User: What chemical problem does this site pose for a binder?

Expert: The target, a CBS domain-containing protein from an Armatimonadota bacterium, presents a patch where acidic and basic side chains lie among a tryptophan, prolines and exposed backbone. A binder has to cover the greasy parts while accommodating both kinds of charge.

User: Here are the target and a 71-residue minibinder.

Target: MQVREIMTPDPVACTPEDRVVTAAKIMRERDCGAVPVVDSQDSRRVWGILTDRDIVLRVVARERDCLSTTVGECMTPDVFTVRPTDDVADVVQLMERQQIRRVPVVEEGDLLVGIVATADQARRLHDDQVVAELFEDVSAPEPVAIGAGGQ

Starting binder: SPFTMADVENERDFRRLRMISFRRYRRAYRRALRENGGFLSEEQPEELFDEHLERNERLKEEFREKMERRQ

How do they meet?

Expert: The structures and all outcomes, whether gains, losses or ties, are computational predictions, not measurements. The binder's first helix runs past the target's Trp47, Pro77 and Asp78, and its second faces the target's Arg58, Arg62 and Glu73. Swaps are always in the binder, and each design is compared with the baseline, the best one so far.

User: Take arginine 30 to lysine with leucine 53 to phenylalanine. What happens?

Expert: Arg30 forms a salt bridge with the target's Asp78, and Leu53 rests against its Arg62. The modelled interface improves, making this the baseline. Lys30 keeps the bridge, while Phe53 reaches both Arg62 and Arg64. A flat ring plausibly suits those arginines, though neither swap is tested alone.

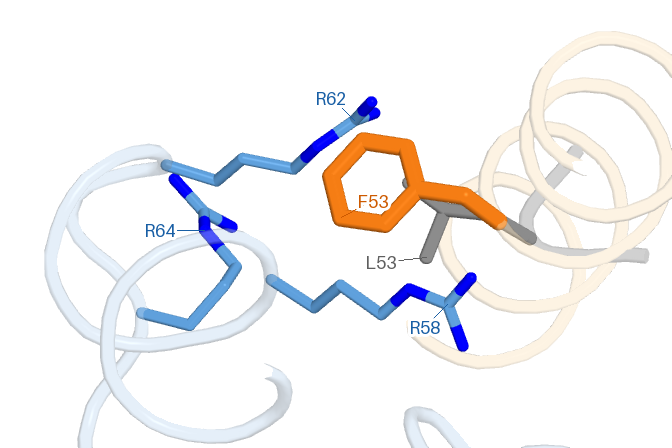
Leucine 53 to phenylalanine near the target's Arg58, Arg62 and Arg64, with the old side chain gray, the new one orange and target residues blue. These views use one predicted model apiece and draw its polar contacts as dashes; some don't hold up in repeat predictions, and the text doesn't count them.

User: And glutamate 9 to leucine with histidine 52 to asparagine?

Expert: Glu9, in a loop, has no lasting partner; His52 hydrogen-bonds to the target's Gly72 backbone and touches Glu73. The modelled interface deteriorates sharply, and the binder cannot be placed reliably. Losing the histidine is the likelier cause, since it contacts the target.

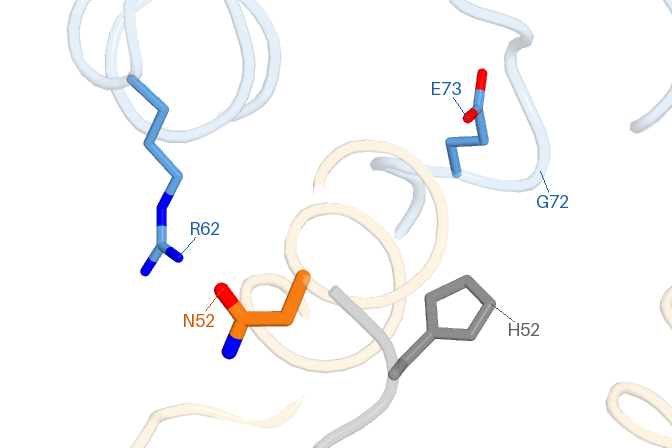
Histidine 52 to asparagine, overlaid on the earlier pose, near the target's Arg62, Gly72 and Glu73.

User: What about phenylalanine 49 to leucine?

Expert: Phe49 lies against the target's Arg58, Arg62 and Cys74. The modelled interface holds about level, so the baseline stays. Leu49 keeps Arg58 and Cys74 and trades Arg62 for Glu73, suggesting that a nonaromatic hydrophobe can serve here.

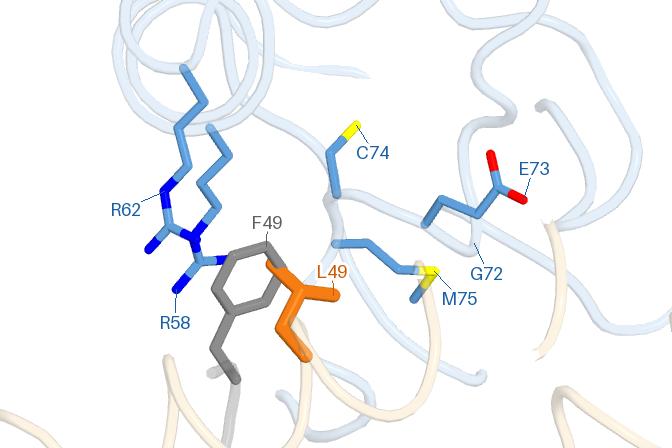
Phenylalanine 49 to leucine near the target's Arg58, Arg62, Glu73 and Cys74.

User: Asparagine 56 to lysine?

Expert: Asn56 only grazes the target's Glu73. The modelled interface deteriorates severely, leaving no trustworthy placement. Lysine might seem a natural partner for glutamate, but the target's Arg64 is also nearby; crowding or repulsion is possible, though the contacts cannot settle it.

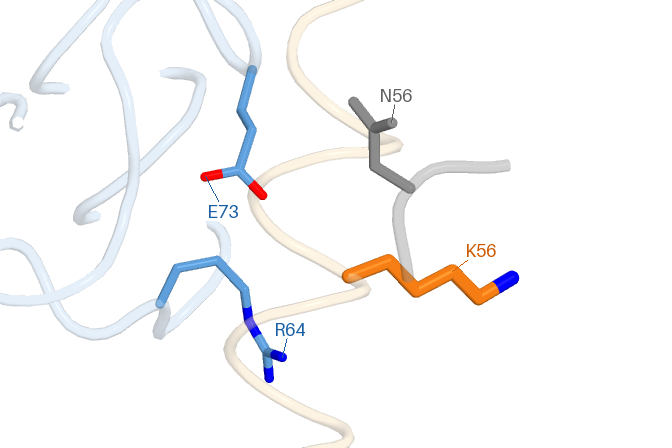
Asparagine 56 to lysine, overlaid on the earlier pose, near the target's Arg64 and Glu73.

User: How about tyrosine 25 to aspartate with tyrosine 29 to arginine?

Expert: Both rings lean on the target's Pro77; Tyr25 also hydrogen-bonds to the Met75 backbone, and Tyr29 touches Asp78. Here the modelled interface deteriorates greatly, and the binder's position becomes uncertain. Charged side chains probably cover proline poorly compared with aromatic rings.

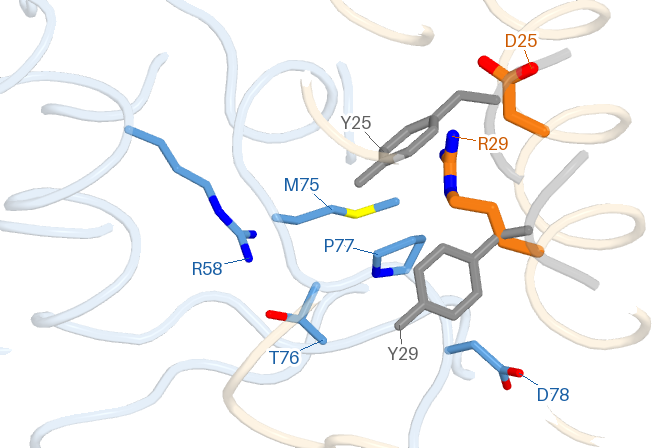
Tyrosine 25 to aspartate and tyrosine 29 to arginine near the target's Met75, Pro77 and Asp78.

User: Arginine 24 to glutamate with proline 45 to glutamate?

Expert: Neither original residue contacts the target consistently. The modelled interface improves, and both swaps join the baseline. Glu24 still has no partner, but Glu45 forms a salt bridge with the target's Arg58. That pairing is the apparent reason, although removing a helix proline or changing the overall charge could contribute.

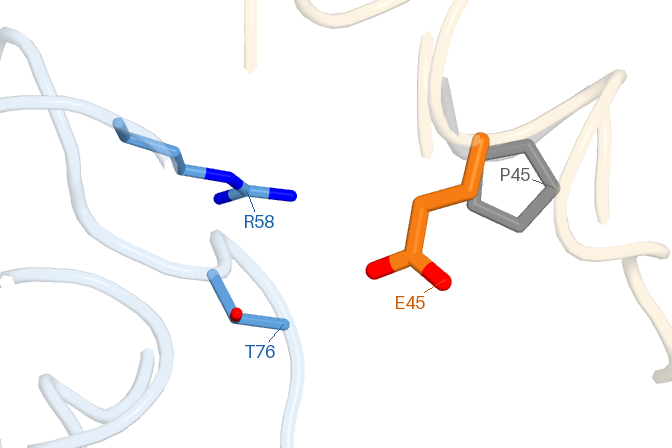
Proline 45 to glutamate near the target's Arg58 and Thr76.

User: What does arginine 18 to methionine do?

Expert: In this baseline, Arg18 hydrogen-bonds to the target's Thr70 and lies against Glu73, forming a salt bridge. The modelled interface improves, so the swap is carried forward. Met18 keeps only the packing with Glu73. The contacts don't explain the gain, though methionine may cost less to strip of water.

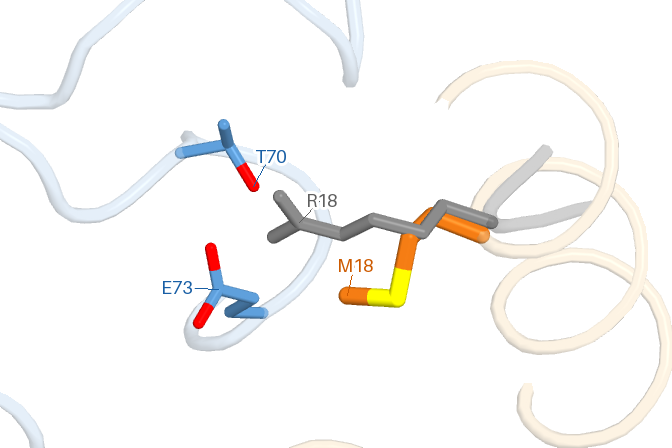
Arginine 18 to methionine near the target's Thr70 and Glu73.

User: And arginine 26 to isoleucine?

Expert: Arg26 touches the target's Trp47 and Pro77 and hydrogen-bonds to the Trp47 backbone, despite sitting near positive Arg45. The modelled interface deteriorates. Ile26 retains the packing but cannot make that hydrogen bond, and the binder's Lys30 loses its bridge to Asp78. Arginine's polar tip seems worth the nearby like charge.

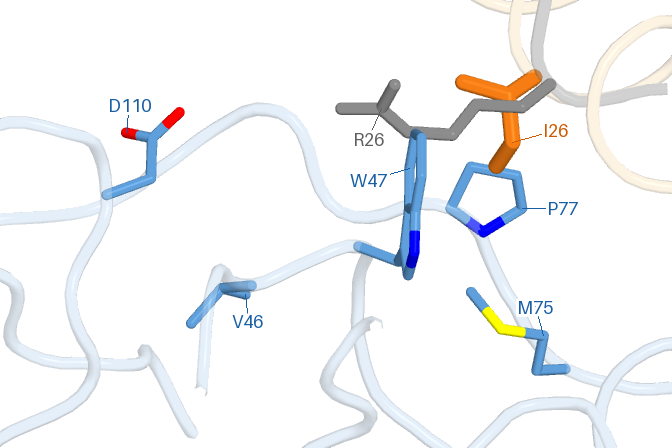
Arginine 26 to isoleucine near the target's Val46, Trp47 and Pro77.

User: Phenylalanine 22 to leucine?

Expert: Phe22 sits against the target's Pro16, Gly72 and Glu73. The modelled interface is essentially unchanged, and phenylalanine stays. Leu22 meets Pro16, Trp47, Gly72 and Met75, while the binder's Tyr25 loses its hydrogen bond. Either hydrophobe apparently fills this space adequately.

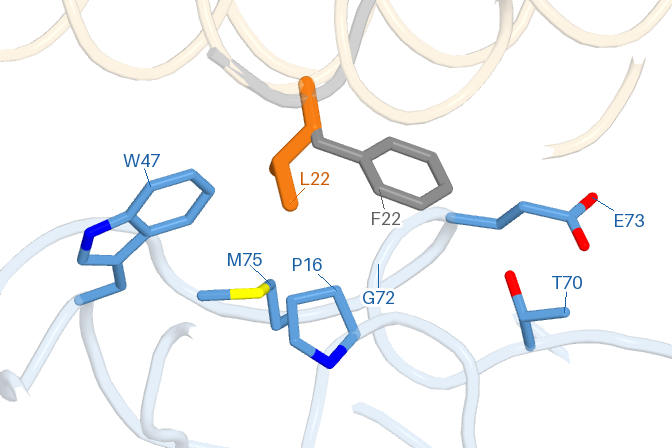
Phenylalanine 22 to leucine near the target's Pro16, Trp47, Gly72 and Met75.

User: Suppose we combine arginine 15 to proline and phenylalanine 53 to isoleucine?

Expert: Arg15 just brushes the target's Glu17, while Phe53 spans Arg62 and Arg64. The modelled interface deteriorates steeply. Pro15 still brushes Glu17, but Ile53 reaches only Arg64. Proline may disturb the first helix, and lost coverage of Arg62 may add to the damage.

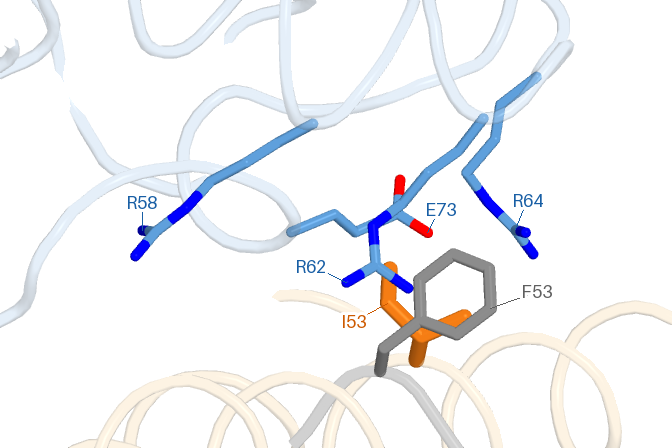
Phenylalanine 53 to isoleucine near the target's Arg62 and Arg64.

User: What about phenylalanine 49 to asparagine?

Expert: Phe49 covers the target's Arg58, Arg62 and Cys74. With this swap, the modelled interface deteriorates. Asn49 still touches Arg58 and hydrogen-bonds to Arg64 and the Glu73 backbone, but leaves Arg62 and Cys74. Since leucine is tolerated, the new polar bonds seem a poor substitute for hydrophobic bulk.

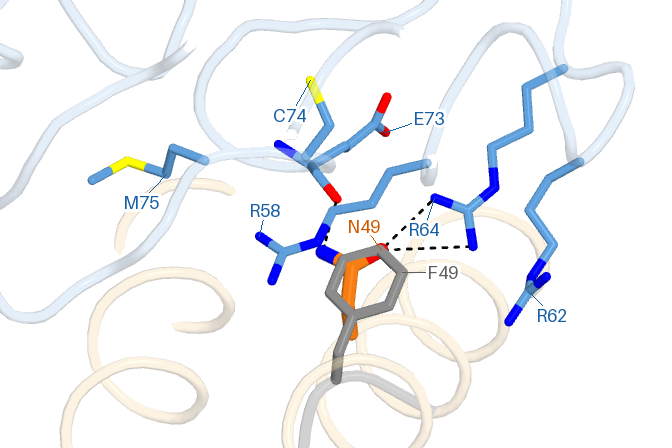
Phenylalanine 49 to asparagine near the target's Arg58, Arg64, Glu73 and Cys74.

User: Histidine 52 to asparagine with asparagine 56 to threonine?

Expert: His52 bonds to the target's Gly72 backbone, and both residues touch Glu73. The modelled interface deteriorates heavily. Asn52 preserves the hydrogen bond but loses Glu73, which Thr56 still touches. Both designs containing Asn52 fare badly, hinting that the histidine ring matters, though each carries a second swap.

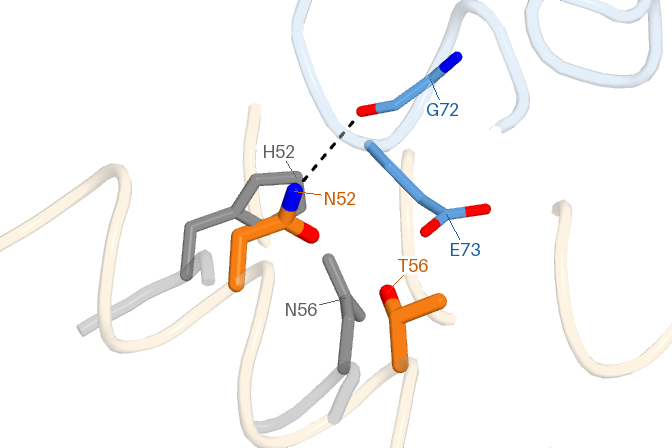
Histidine 52 to asparagine and asparagine 56 to threonine near the target's Gly72 and Glu73.

User: Tyrosine 25 to glutamate with arginine 26 to phenylalanine?

Expert: Both originals touch Pro77 of the target and bond to the target's backbone, Tyr25 at Met75 and Arg26 at Trp47, whose surface it also covers. The modelled interface deteriorates by a wide margin. Glu25 merely skims Gly72, while Phe26 rests on Trp47, Met75 and Pro77. That packing probably cannot repay the lost backbone bonds.

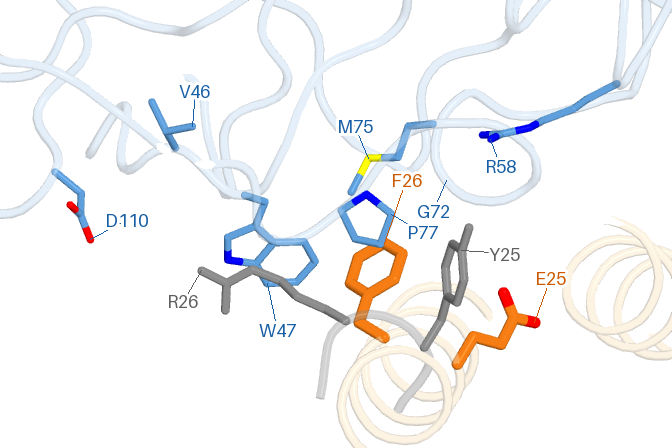
Tyrosine 25 to glutamate and arginine 26 to phenylalanine near the target's Trp47, Gly72, Met75 and Pro77.

User: How does phenylalanine 49 to methionine with phenylalanine 53 to tyrosine fare?

Expert: The rings share the target's Arg62, with Phe49 also on Arg58 and Cys74, and Phe53 on Arg64. The modelled interface deteriorates. Met49 keeps Arg58 and Cys74, and Tyr53 meets Arg64 and Glu73. Neither covers Arg62, but the tolerated Leu49 design loses that coverage too, so the contacts leave the cause unclear.

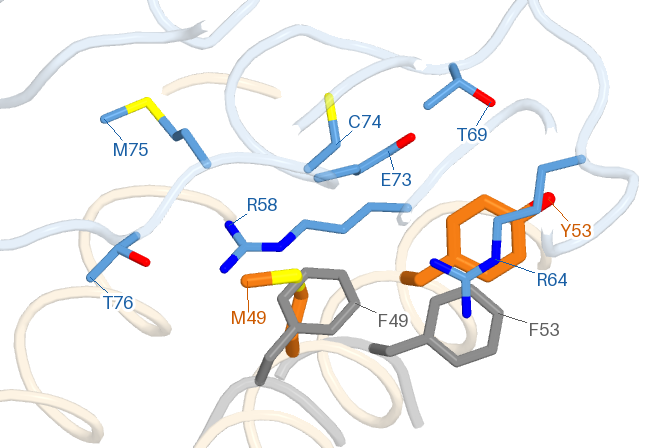
Phenylalanine 49 to methionine and phenylalanine 53 to tyrosine near the target's Arg58, Arg64, Glu73 and Cys74.

User: Arginine 15 to leucine with phenylalanine 53 to tryptophan?

Expert: Arg15 makes glancing contact with the target's Glu17, and Phe53 lies across Arg62 and Arg64. The modelled interface deteriorates, although Trp53 keeps both arginines and Leu15 grazes Glu17 and Thr70. The contacts show no clear cause; extra bulk or lost attraction to Glu17 might matter.

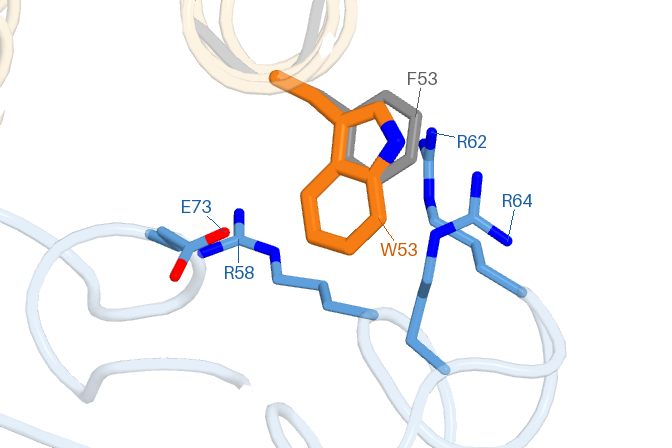
Phenylalanine 53 to tryptophan near the target's Arg62 and Arg64.

User: And leucine 33 to phenylalanine with lysine 60 to glutamate?

Expert: Leu33 touches the target's Asp78, and Lys60 forms a salt bridge with Glu73. Under this pair, the modelled interface deteriorates. Phe33 shifts to Val79 and Phe80, while Glu60 pairs with Arg64 but sits near Glu73. Acid facing acid may contribute, as may the binder's Tyr25 losing its hydrogen bond.

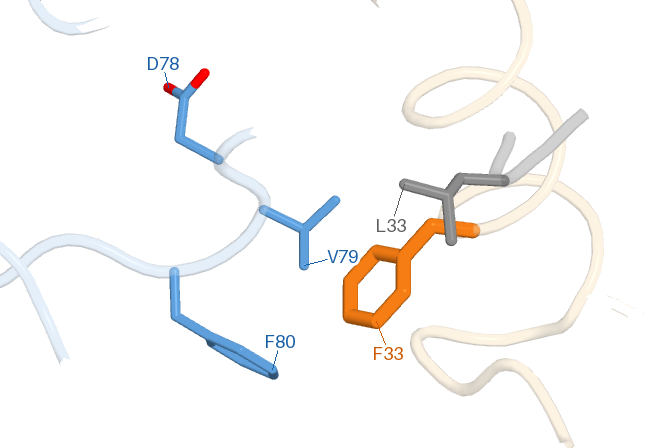
Leucine 33 to phenylalanine near the target's Asp78, Val79 and Phe80.

User: Lysine 30 to glutamine with glutamate 45 to lysine?

Expert: Lys30 pairs with the target's Asp78, and Glu45 with its Arg58. The modelled interface deteriorates. Gln30 only brushes Val79, and Lys45 finds no stable partner. Losing these salt bridges is the likely reason, though their shares cannot be separated.

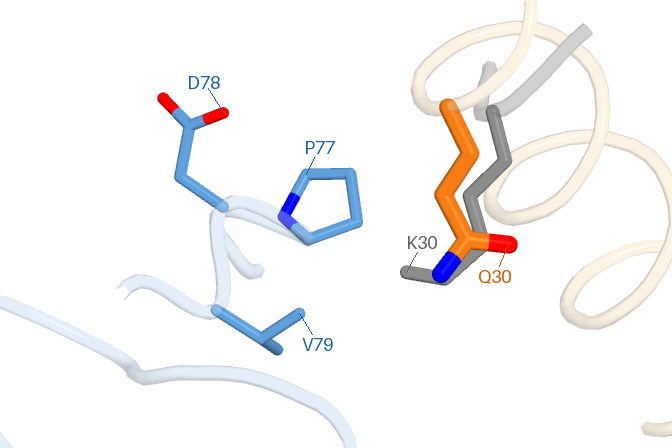
Lysine 30 to glutamine near the target's Asp78 and Val79.

User: What of tyrosine 25 to arginine with phenylalanine 49 to glutamate?

Expert: Tyr25 engages the target's Met75 backbone and Pro77; Phe49 covers Arg58, Arg62 and Cys74. The modelled interface deteriorates drastically. Arg25 keeps Pro77 without the hydrogen bond, and Glu49 touches Arg58 and bridges to Arg64 but leaves Arg62 and Cys74. Charge again seems a poor replacement for these rings.

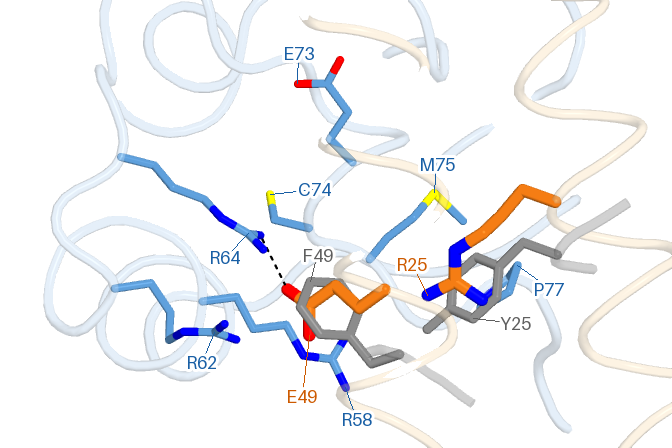
Tyrosine 25 to arginine and phenylalanine 49 to glutamate near the target's Arg58, Arg64, Met75 and Pro77.

User: Aspartate 50 to glutamate?

Expert: Asp50 forms a salt bridge with the target's Arg62. The modelled interface stays much the same, and aspartate is retained. Glu50 makes the same bridge, so either length of acid appears to work.

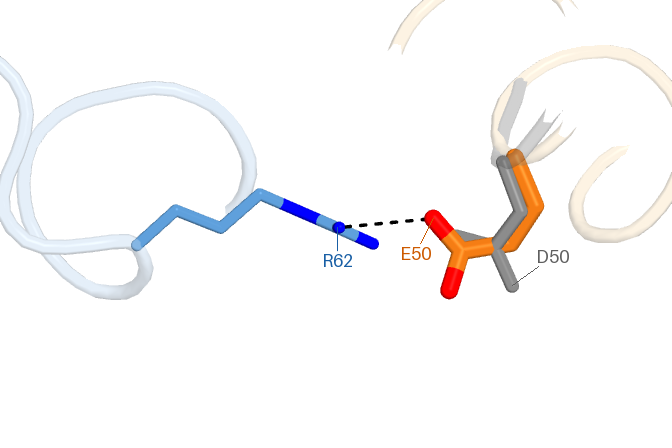
Aspartate 50 to glutamate beside the target's Arg62.

User: Which design comes out best overall?

Expert: The one carrying arginine 18 to methionine, arginine 24 to glutamate, arginine 30 to lysine, proline 45 to glutamate and leucine 53 to phenylalanine. Its modelled interface improves greatly on the start and is predicted with confidence, though real binding remains unknown.

Final binder: SPFTMADVENERDFRRLMMISFREYRRAYKRALRENGGFLSEEQEEELFDEHFERNERLKEEFREKMERRQ

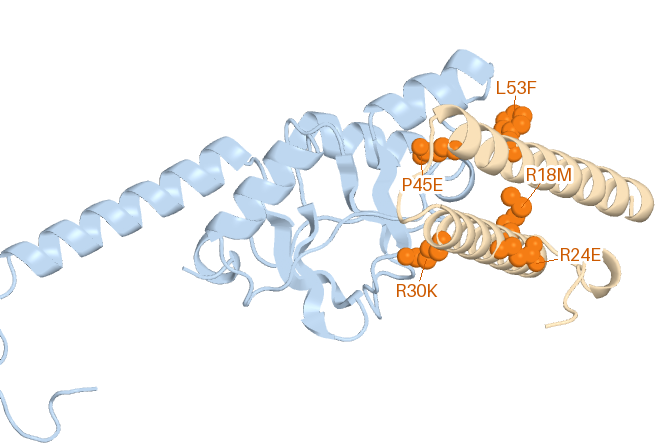
The final complex, with the target pale blue, the binder pale orange and side chains that differ from the start as orange spheres.

User: So what does this target want from a binder?

Expert: On the binder's first helix, the predictions favor Tyr25 and Tyr29 over the target's Pro77, with Tyr25 and Arg26 bonding to exposed backbone. They also favor methionine over arginine at 18, phenylalanine or leucine at 22, and a positive residue at 30 for the target's Asp78.

On the second helix, they favor phenylalanine or leucine at 49, Phe53 across the target's Arg62 and Arg64, and His52, Asn56 and Lys60 around its Glu73. Acids at 45 and 50 complement the target's Arg58 and Arg62.

The clearest things to avoid, each tested alone, are lysine at 56, isoleucine at 26 and asparagine at 49. Paired swaps also argue, less directly, against charges at 25, asparagine at 52, proline at 15 and replacing Phe53. Here a new hydrogen bond or salt bridge seldom appears to repay the loss of a well-fitted hydrophobic side chain.